# Nanobody mutations at a helix and strand surface of GspM

A phenylalanine on a helix marked the site studied here on GspM, a type II secretion system protein from the Burkholderia cepacia complex. The binder was a nanobody (VHH). All structures and outcomes described below were computed predictions, and none came from an assay.

Target sequence, which may represent one domain of the protein: QMTEQANEARSLAAAAQGVAPTGIALRDALTSSLSDHGFAAAQVQVVGNGVQIPLKNAAFPAWTQWVDDVRKQFKVQVAEAHATALKEDGQVDLTVVMQPSSANNK

Starting nanobody: QVQLQESGGGLVQAGGSLRLSCAASGSISSFDLLGWYRQAPGKQRELVAVILFGVIDYADSVKGRFTISRDNAKNTVYLQMDSLRPEDTAVYYCNAKRFGVEGGNYWGQGTQVTVSS

Residues were numbered sequentially along each chain, without an antibody numbering scheme. On the target, the phenylalanine, F60, lay in a helical stretch with W63, T64, V67 and the charged residues D68, R71 and K72. Alongside were strand residues, including V78 and A81 through A85, followed by a loop carrying L86, K87 and D89.

In the starting model, nanobody residues L33, L47, V50 and L52 gathered around target F60. F53 and V55 of CDR2 rested on the target strand, while in CDR3, F99 lay against target T64 and V67 and K97 formed a salt bridge with target D68. Each mutant was compared with the parent, meaning the best design up to that point.

## CDR2 and the flank of CDR3

The L52T mutant, altered in CDR2, was inferior to the parent by the score. The leucine had packed against target F60 and W63, and with threonine the complex could not be modelled with confidence. Threonine is shorter, branches close to the backbone and carries a hydroxyl, so it probably offered less nonpolar surface to the aromatic rings. Leucine was retained.

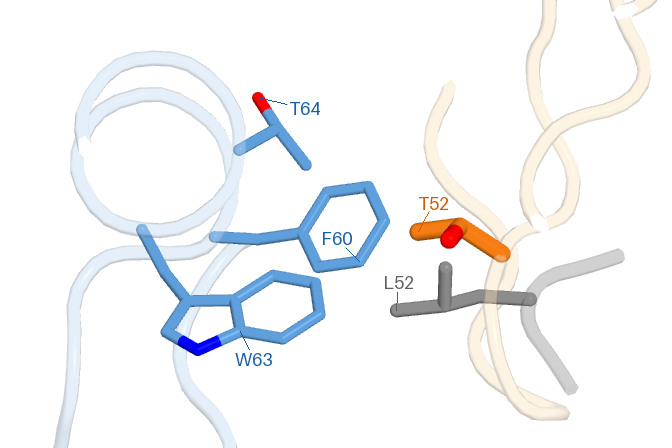
Nanobody L52T beside target F60, W63 and T64, with the old side chain in gray, the new one in orange and the target's residues in blue. Dashes in these pictures mark polar contacts in a single prediction; the text counts only contacts that most of the models share.

N105D, in CDR3, also proved inferior by the score and was set aside. The asparagine had made no consistent contact with the target, yet the aspartate mutant had no reliable binding pose. No lost contact explained the result, although an added negative charge on the loop facing target D68 might have been unfavorable.

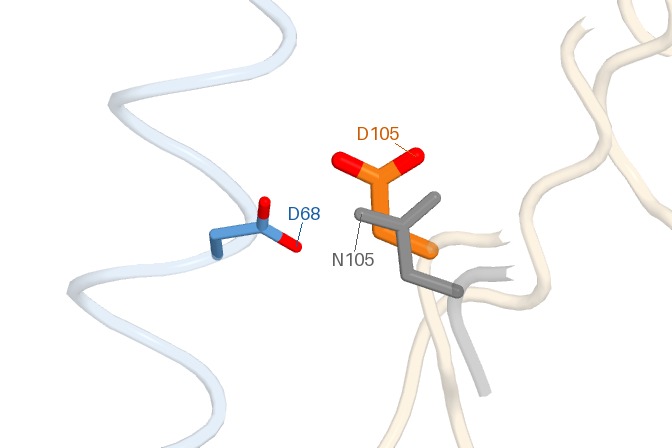
Nanobody N105D, shown with target D68.

With V55T in CDR2, the design was far superior by the score. The valine had packed against target A83, whereas the threonine lay against H82. These two side chains are nearly the same shape, but threonine has a hydroxyl in place of a methyl group. A polar group may have been better suited to this part of the strand, where a histidine and backbone groups were within reach, though the change of neighbor alone did not account for so large a gain. The V55T mutant became the parent.

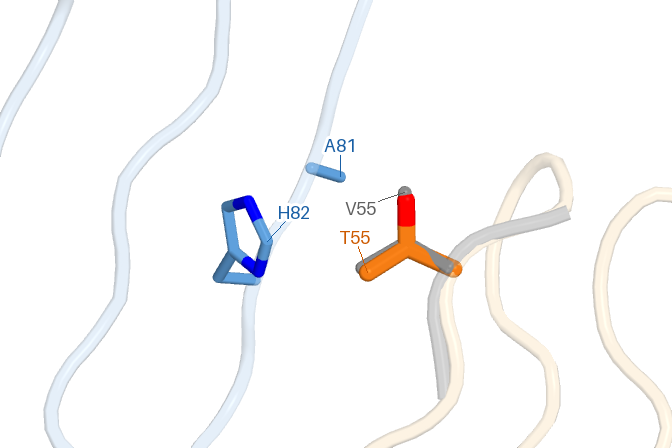
Nanobody V55T near target A81 and H82, with the old binder laid onto the new pose.

## Opposite the charged residues of the helix

V101P, in CDR3, gave a mutant that was far inferior by the score. The valine had only grazed target D68, and the proline packed against K72, so the contacts themselves offered no clear reason for the decline. Proline restricts the backbone and lacks an amide hydrogen, and it may have disturbed the loop that also presented nanobody K97 and F99 to the helix. The parent kept its valine.

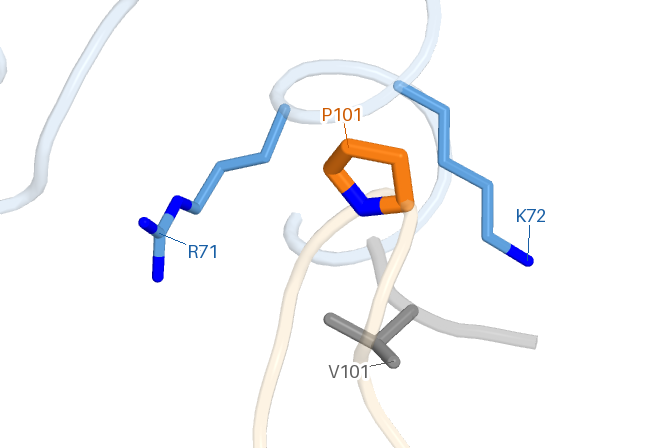
Nanobody V101P beside target R71 and K72.

The CDR1 mutation D32E was superior by the score. In the parent, the aspartate formed a salt bridge with target R71, and the glutamate formed one with the same residue. Because the charge and the partner were unchanged, the likely benefit was geometric: an extra methylene group could let the carboxylate meet the arginine with less strain. D32E was carried forward alongside V55T.

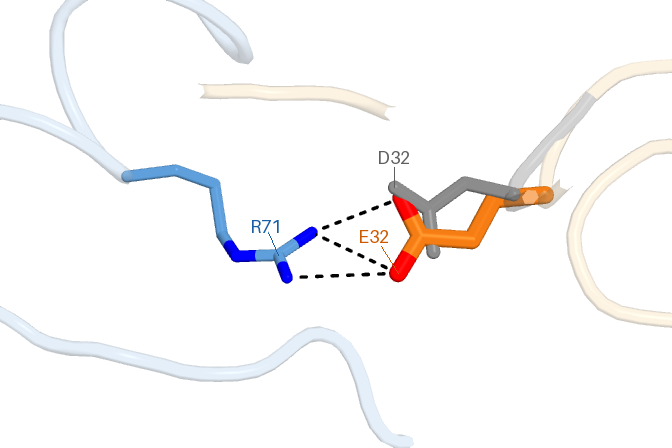
Nanobody D32E opposite target R71.

## The aromatic patch and the adjoining strand

L52R, in CDR2, was far inferior by the score and was discarded. In this parent the leucine sat against target W63 and A81, between the helix and the strand. The arginine mutant yielded no dependable model of the complex. A long, charged side chain would probably have been hard to bury among these nonpolar neighbors, neither of which could balance its charge.

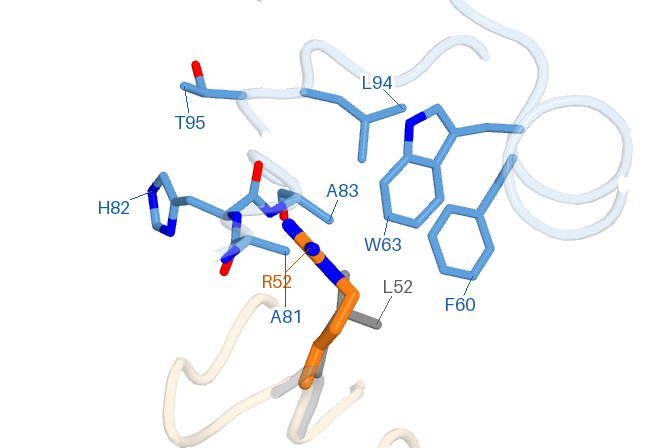
Nanobody L52R with target residues including F60, W63, A81 and L94, the mutant laid onto the earlier design's pose.

The T55S mutant was comparable to the parent by the score. Where threonine had packed against target H82, the smaller serine only brushed A81 and H82. Elsewhere, a backbone-to-backbone hydrogen bond appeared between nanobody framework residue D60 and target A85. Serine kept the hydroxyl and gave up the methyl group, which suggested that polarity mattered more than close packing at this position, although the new bond might also have offset a small loss. Threonine stayed in place.

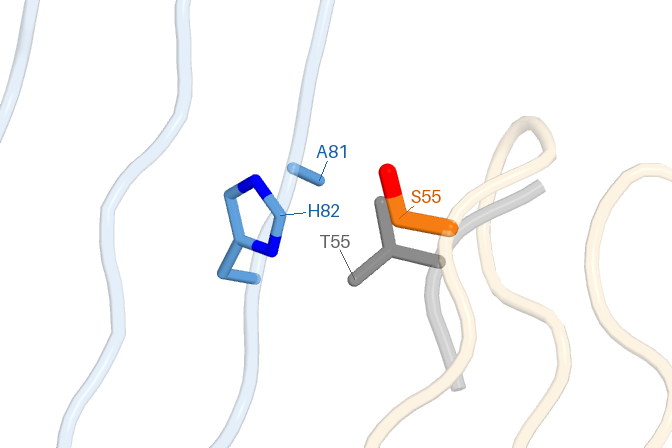
Nanobody T55S next to target A81 and H82.

F53H, also in CDR2, left the design far inferior by the score. The phenylalanine had rested on target V78, and with histidine no pose could be assigned with confidence. Histidine preserves a flat ring, but that ring is smaller and much more polar. The valine side chain offered it no hydrogen-bonding partner, so the hydrophobic character of phenylalanine was probably what suited this spot. The mutation was not adopted.

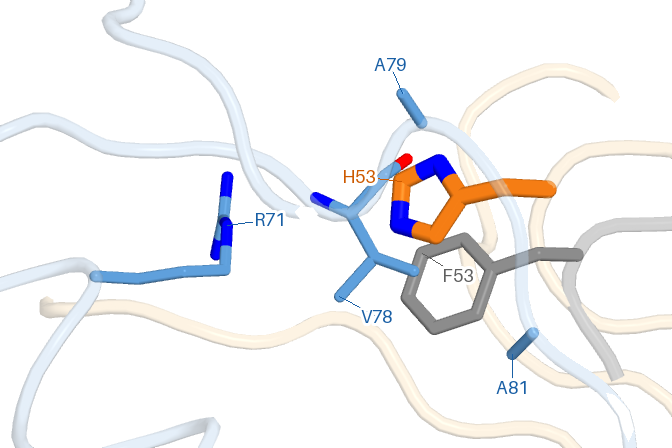
Nanobody F53H among target R71, V78, A79 and A81.

In CDR1, L33T was far inferior by the score as well. The leucine had packed against target F60, while the placement of the threonine mutant on the target was uncertain. A shorter side chain that branches at its first carbon may have been unable to reach the ring in the same way. The parent was unchanged.

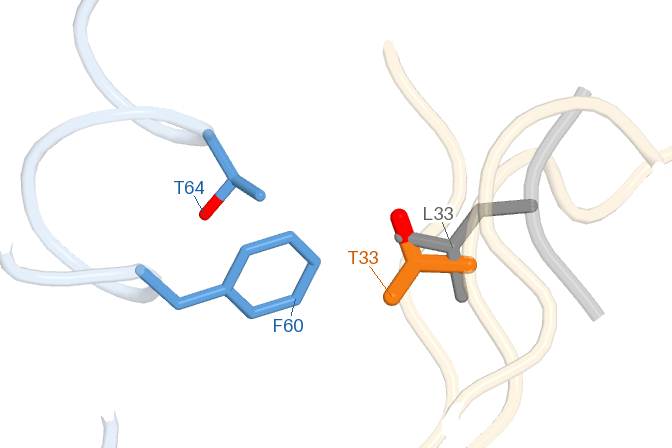
Nanobody L33T near target F60 and T64.

The L52M mutant was inferior by the score. Methionine kept the leucine's contacts with target W63 and A81 and also reached F60. In addition, nanobody L47 came to pack against target L86, and nanobody V101 against target K72. The longer list of contacts therefore did not explain the outcome. Methionine is hydrophobic but unbranched and more flexible, and it may have filled the space less snugly or cost more to hold in place. Leucine was kept, having now outperformed a short polar residue, a charged one and another hydrophobic one.

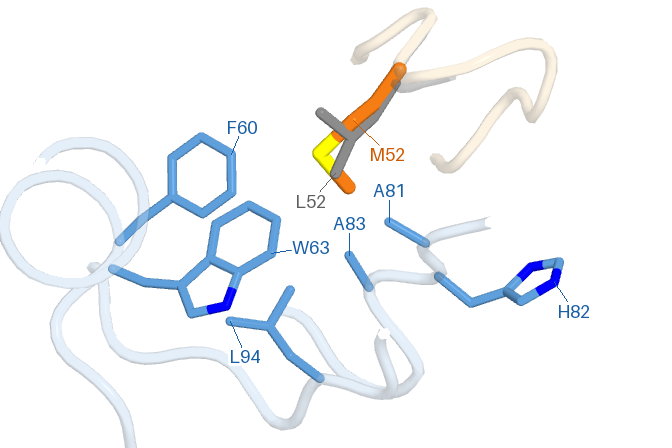
Nanobody L52M among target F60, W63, A81, H82, A83 and L94.

L33I produced a design far inferior to the parent by the score. The isoleucine packed against target T64 instead of F60, and the nanobody shifted on the target. In the new pose, nanobody L52 touched target A83 and nanobody K97 touched target T64, but the backbone hydrogen bond from nanobody G100 to target D68 was lost. Isoleucine matches leucine in size and is similarly hydrophobic, yet it branches next to the backbone, as threonine does. Taken together, the two mutants at position 33 pointed to a requirement for shape that hydrophobicity alone could not meet. L33 was retained.

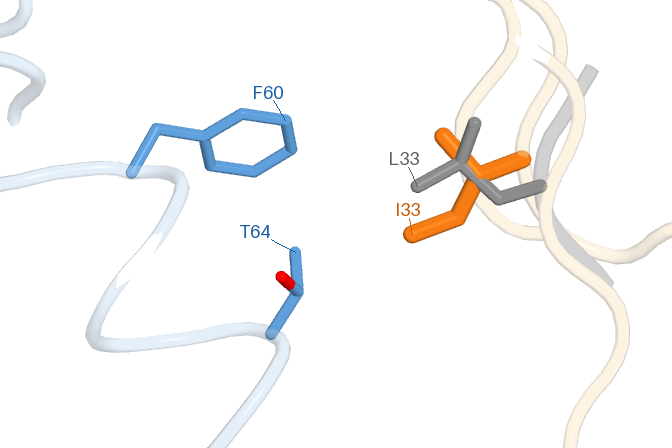
Nanobody L33I beside target F60 and T64.

## CDR2 along the target strand

The D57L mutant, altered in CDR2, was superior by the score. The aspartate had packed against target H82 and A83 and made a hydrogen bond to the backbone of A83. Leucine gave up that bond and instead lay across target F60, A83, T84 and A85, spanning helix and strand. Replacing a carboxylate with a hydrocarbon on this largely nonpolar surface probably gained more than the hydrogen bond had been worth.

Other contacts changed with it. Nanobody T55 no longer packed against target H82, nanobody D60 packed against target K87, and nanobody E46 came close to target D89, a potentially repulsive pairing of like charges. The parent now carried D32E/V55T/D57L.

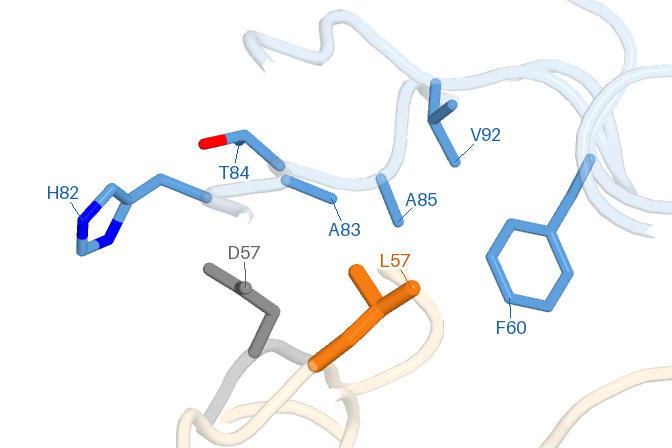
Nanobody D57L with target F60, H82, A83, T84, A85 and V92.

L52R was tested on this new parent and was far inferior by the score. Here the leucine packed against target F60 and W63, and arginine again left the binding pose unresolved. The neighboring leucine at position 57 had evidently not made the aromatic patch any more tolerant of a positive charge, and L52 was kept.

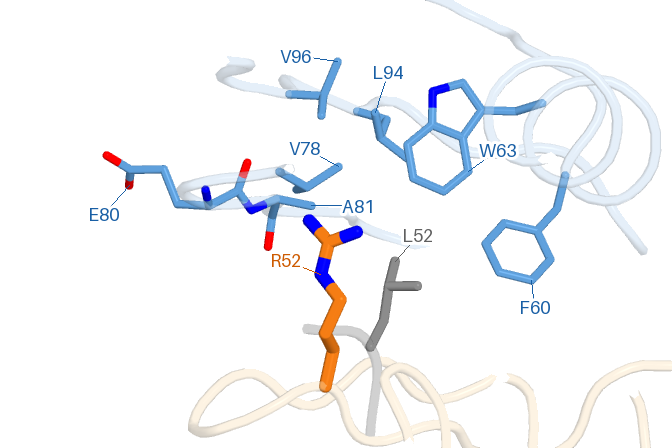
Nanobody L52R with target residues including F60, W63, V78 and A81, the mutant laid onto the earlier design's pose.

By the score, the CDR2 mutation Y58H was on a par with the parent. Tyrosine and histidine each made only glancing contact with target A85, and in the mutant, nanobody L57 also reached target V92. Position 58 appeared to lie at the margin of the interface, where a smaller, more polar ring made little difference. Tyrosine remained in the parent.

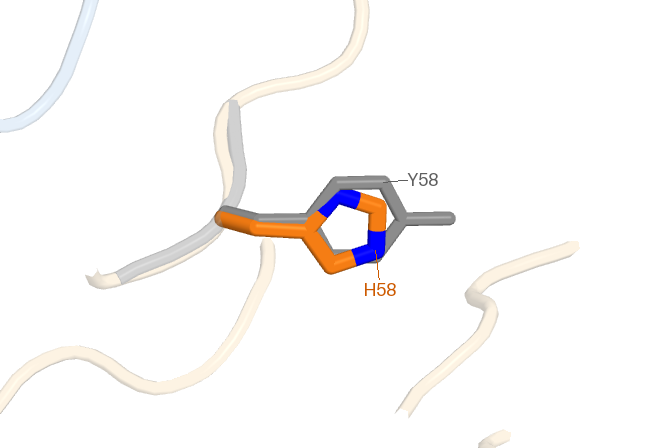
Nanobody Y58H, with no target residue close enough to be drawn.

## The helix face and the strand edge

F99Q, in CDR3, was far inferior by the score. The phenylalanine had lain along the target helix against T64, V67 and D68, and the glutamine mutant could not be placed reliably. Glutamine has considerable reach, but its flexible chain and polar amide were probably a poor substitute for a broad nonpolar ring covering this face. The mutation was dropped.

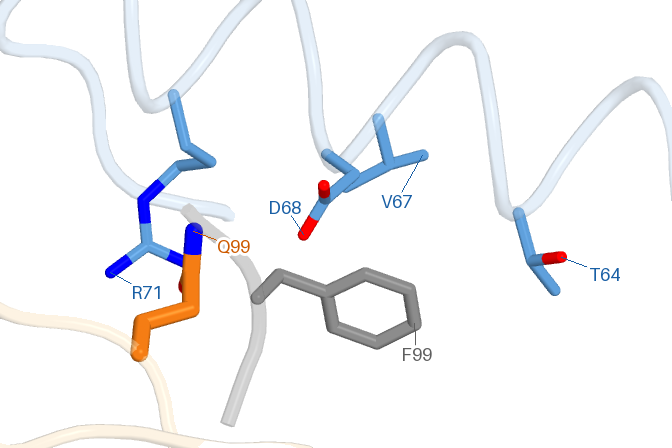
Nanobody F99Q with target T64, V67, D68 and R71, the mutant laid onto the earlier design's pose.

F53H, repeated on the current parent, was far inferior by the score. The phenylalanine now packed against both target V78 and A81, and histidine once more gave no trustworthy pose. The same result on two parents supported the inference that these small hydrophobic strand residues favored a nonpolar partner. F53 was retained.

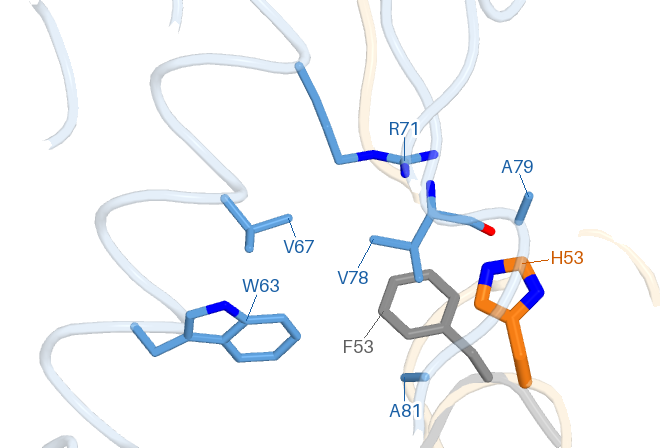
Nanobody F53H surrounded by target W63, V67, R71, V78, A79 and A81.

The T55N mutant was essentially level with the parent by the score. In this parent, the threonine made a hydrogen bond to the backbone of target A81. Asparagine preserved that bond and added one to target H82, with no net advantage, so threonine was kept. Serine and asparagine had each matched threonine, which had far surpassed valine. That pattern was consistent with a position that favored a small polar side chain without demanding a particular one.

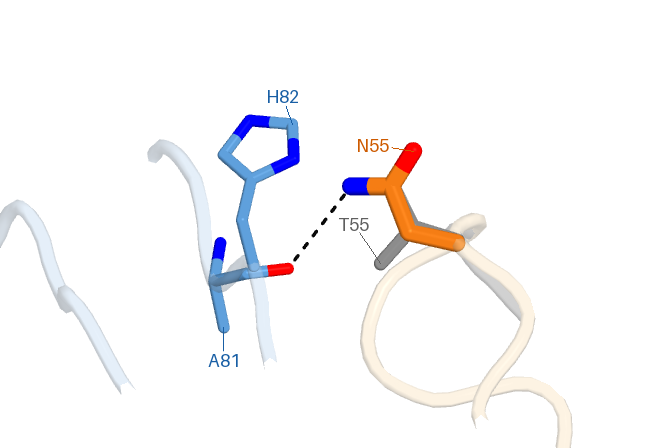
Nanobody T55N beside target A81 and H82.

With E32H in CDR1, the design was far inferior by the score. The glutamate had formed the salt bridge with target R71, and the histidine mutant produced no convincing pose. Histidine is mostly uncharged at neutral pH and cannot offer arginine a negative partner. Position 32 thus seemed to need an acidic residue, with glutamate preferred over aspartate, and E32 stayed.

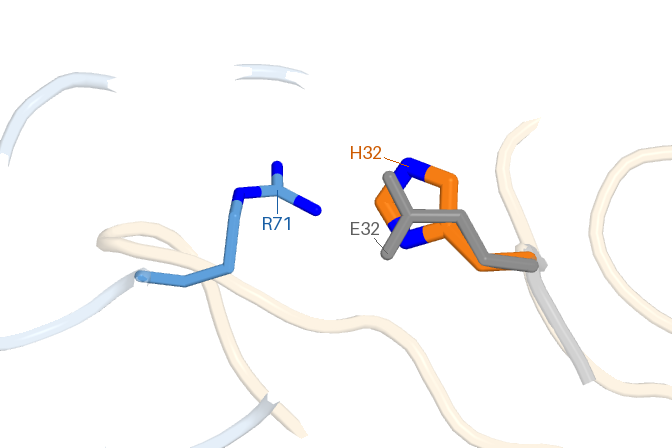
Nanobody E32H opposite target R71, the mutant laid onto the earlier design's pose.

The CDR3 mutant F99V was far inferior by the score and was not carried forward. In place of the phenylalanine's packing against target T64, V67 and D68, there was no well-defined arrangement of the complex. Valine is hydrophobic but much smaller, whereas glutamine had offered length without a nonpolar face. The two results suggested that this part of the helix called for both size and hydrophobicity, and perhaps for a flat ring specifically.

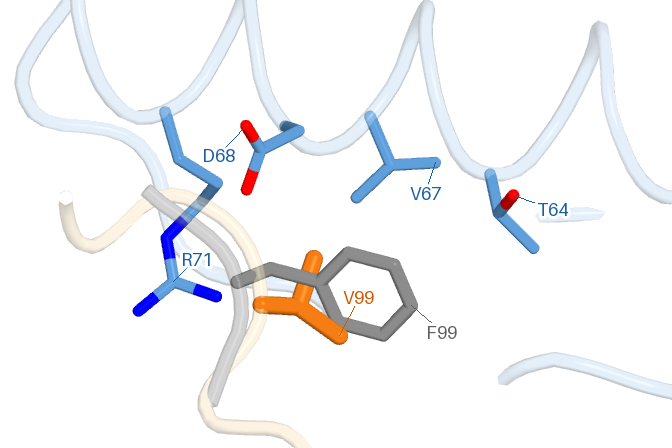
Nanobody F99V with target T64, V67, D68 and R71, the mutant laid onto the earlier design's pose.

## The assembled interface

The best design overall was D32E/V55T/D57L. It was far superior to the starting nanobody by the score, and its interface was predicted with confidence.

Final nanobody: QVQLQESGGGLVQAGGSLRLSCAASGSISSFELLGWYRQAPGKQRELVAVILFGTILYADSVKGRFTISRDNAKNTVYLQMDSLRPEDTAVYYCNAKRFGVEGGNYWGQGTQVTVSS

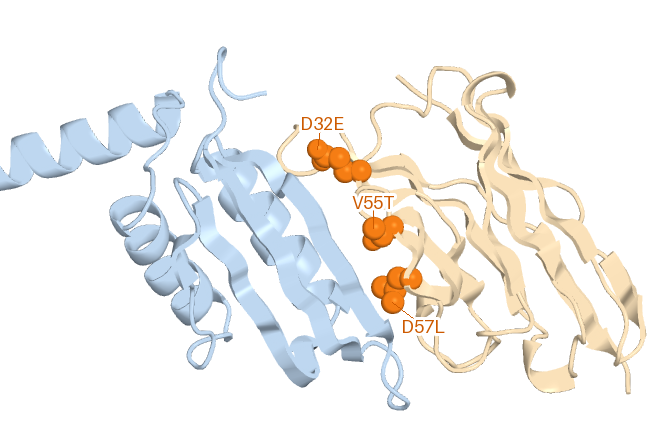
The whole final complex, with the target in pale blue, the nanobody in pale orange and the side chains that differ from the start as orange spheres.

The predictions favored hydrophobic side chains of well-matched shape at the center of this site. Target F60 was covered by nanobody L47, L52 and L57, with L52 also meeting target W63 and L57 extending over target A83 to A85. Leucine was preferred to every alternative tried at position 52, and also at position 33, although L33 was not among the contacts in the final model. Phenylalanine was favored at nanobody position 53, against target V78 and A81, and at position 99, against target T64, V67 and D68.

Around that center, the predictions favored complementary polar groups. Target R71 was best served by glutamate at nanobody position 32, and the strand near target A81 and H82 by a small polar residue at position 55. Target D68 was held by a salt bridge from nanobody K97 and a backbone hydrogen bond from G100, though neither position was mutated. Nanobody position 58 tolerated histidine, and the effect of the like charges on nanobody E46 and target D89 was not tested separately.

The changes to avoid, as judged by predicted binding, were polar or charged replacements for the nanobody's hydrophobic residues at positions 52, 53 and 99, smaller or differently branched side chains at 33, 52 and 99, and loss of the negative charge at 32. Methionine at 52, proline at 101 and aspartate at 105 were also disfavored. Overall, the models favored closely fitted leucines and phenylalanines over the nonpolar surface of GspM, bordered by charges and hydrogen bonds matched to its polar rim.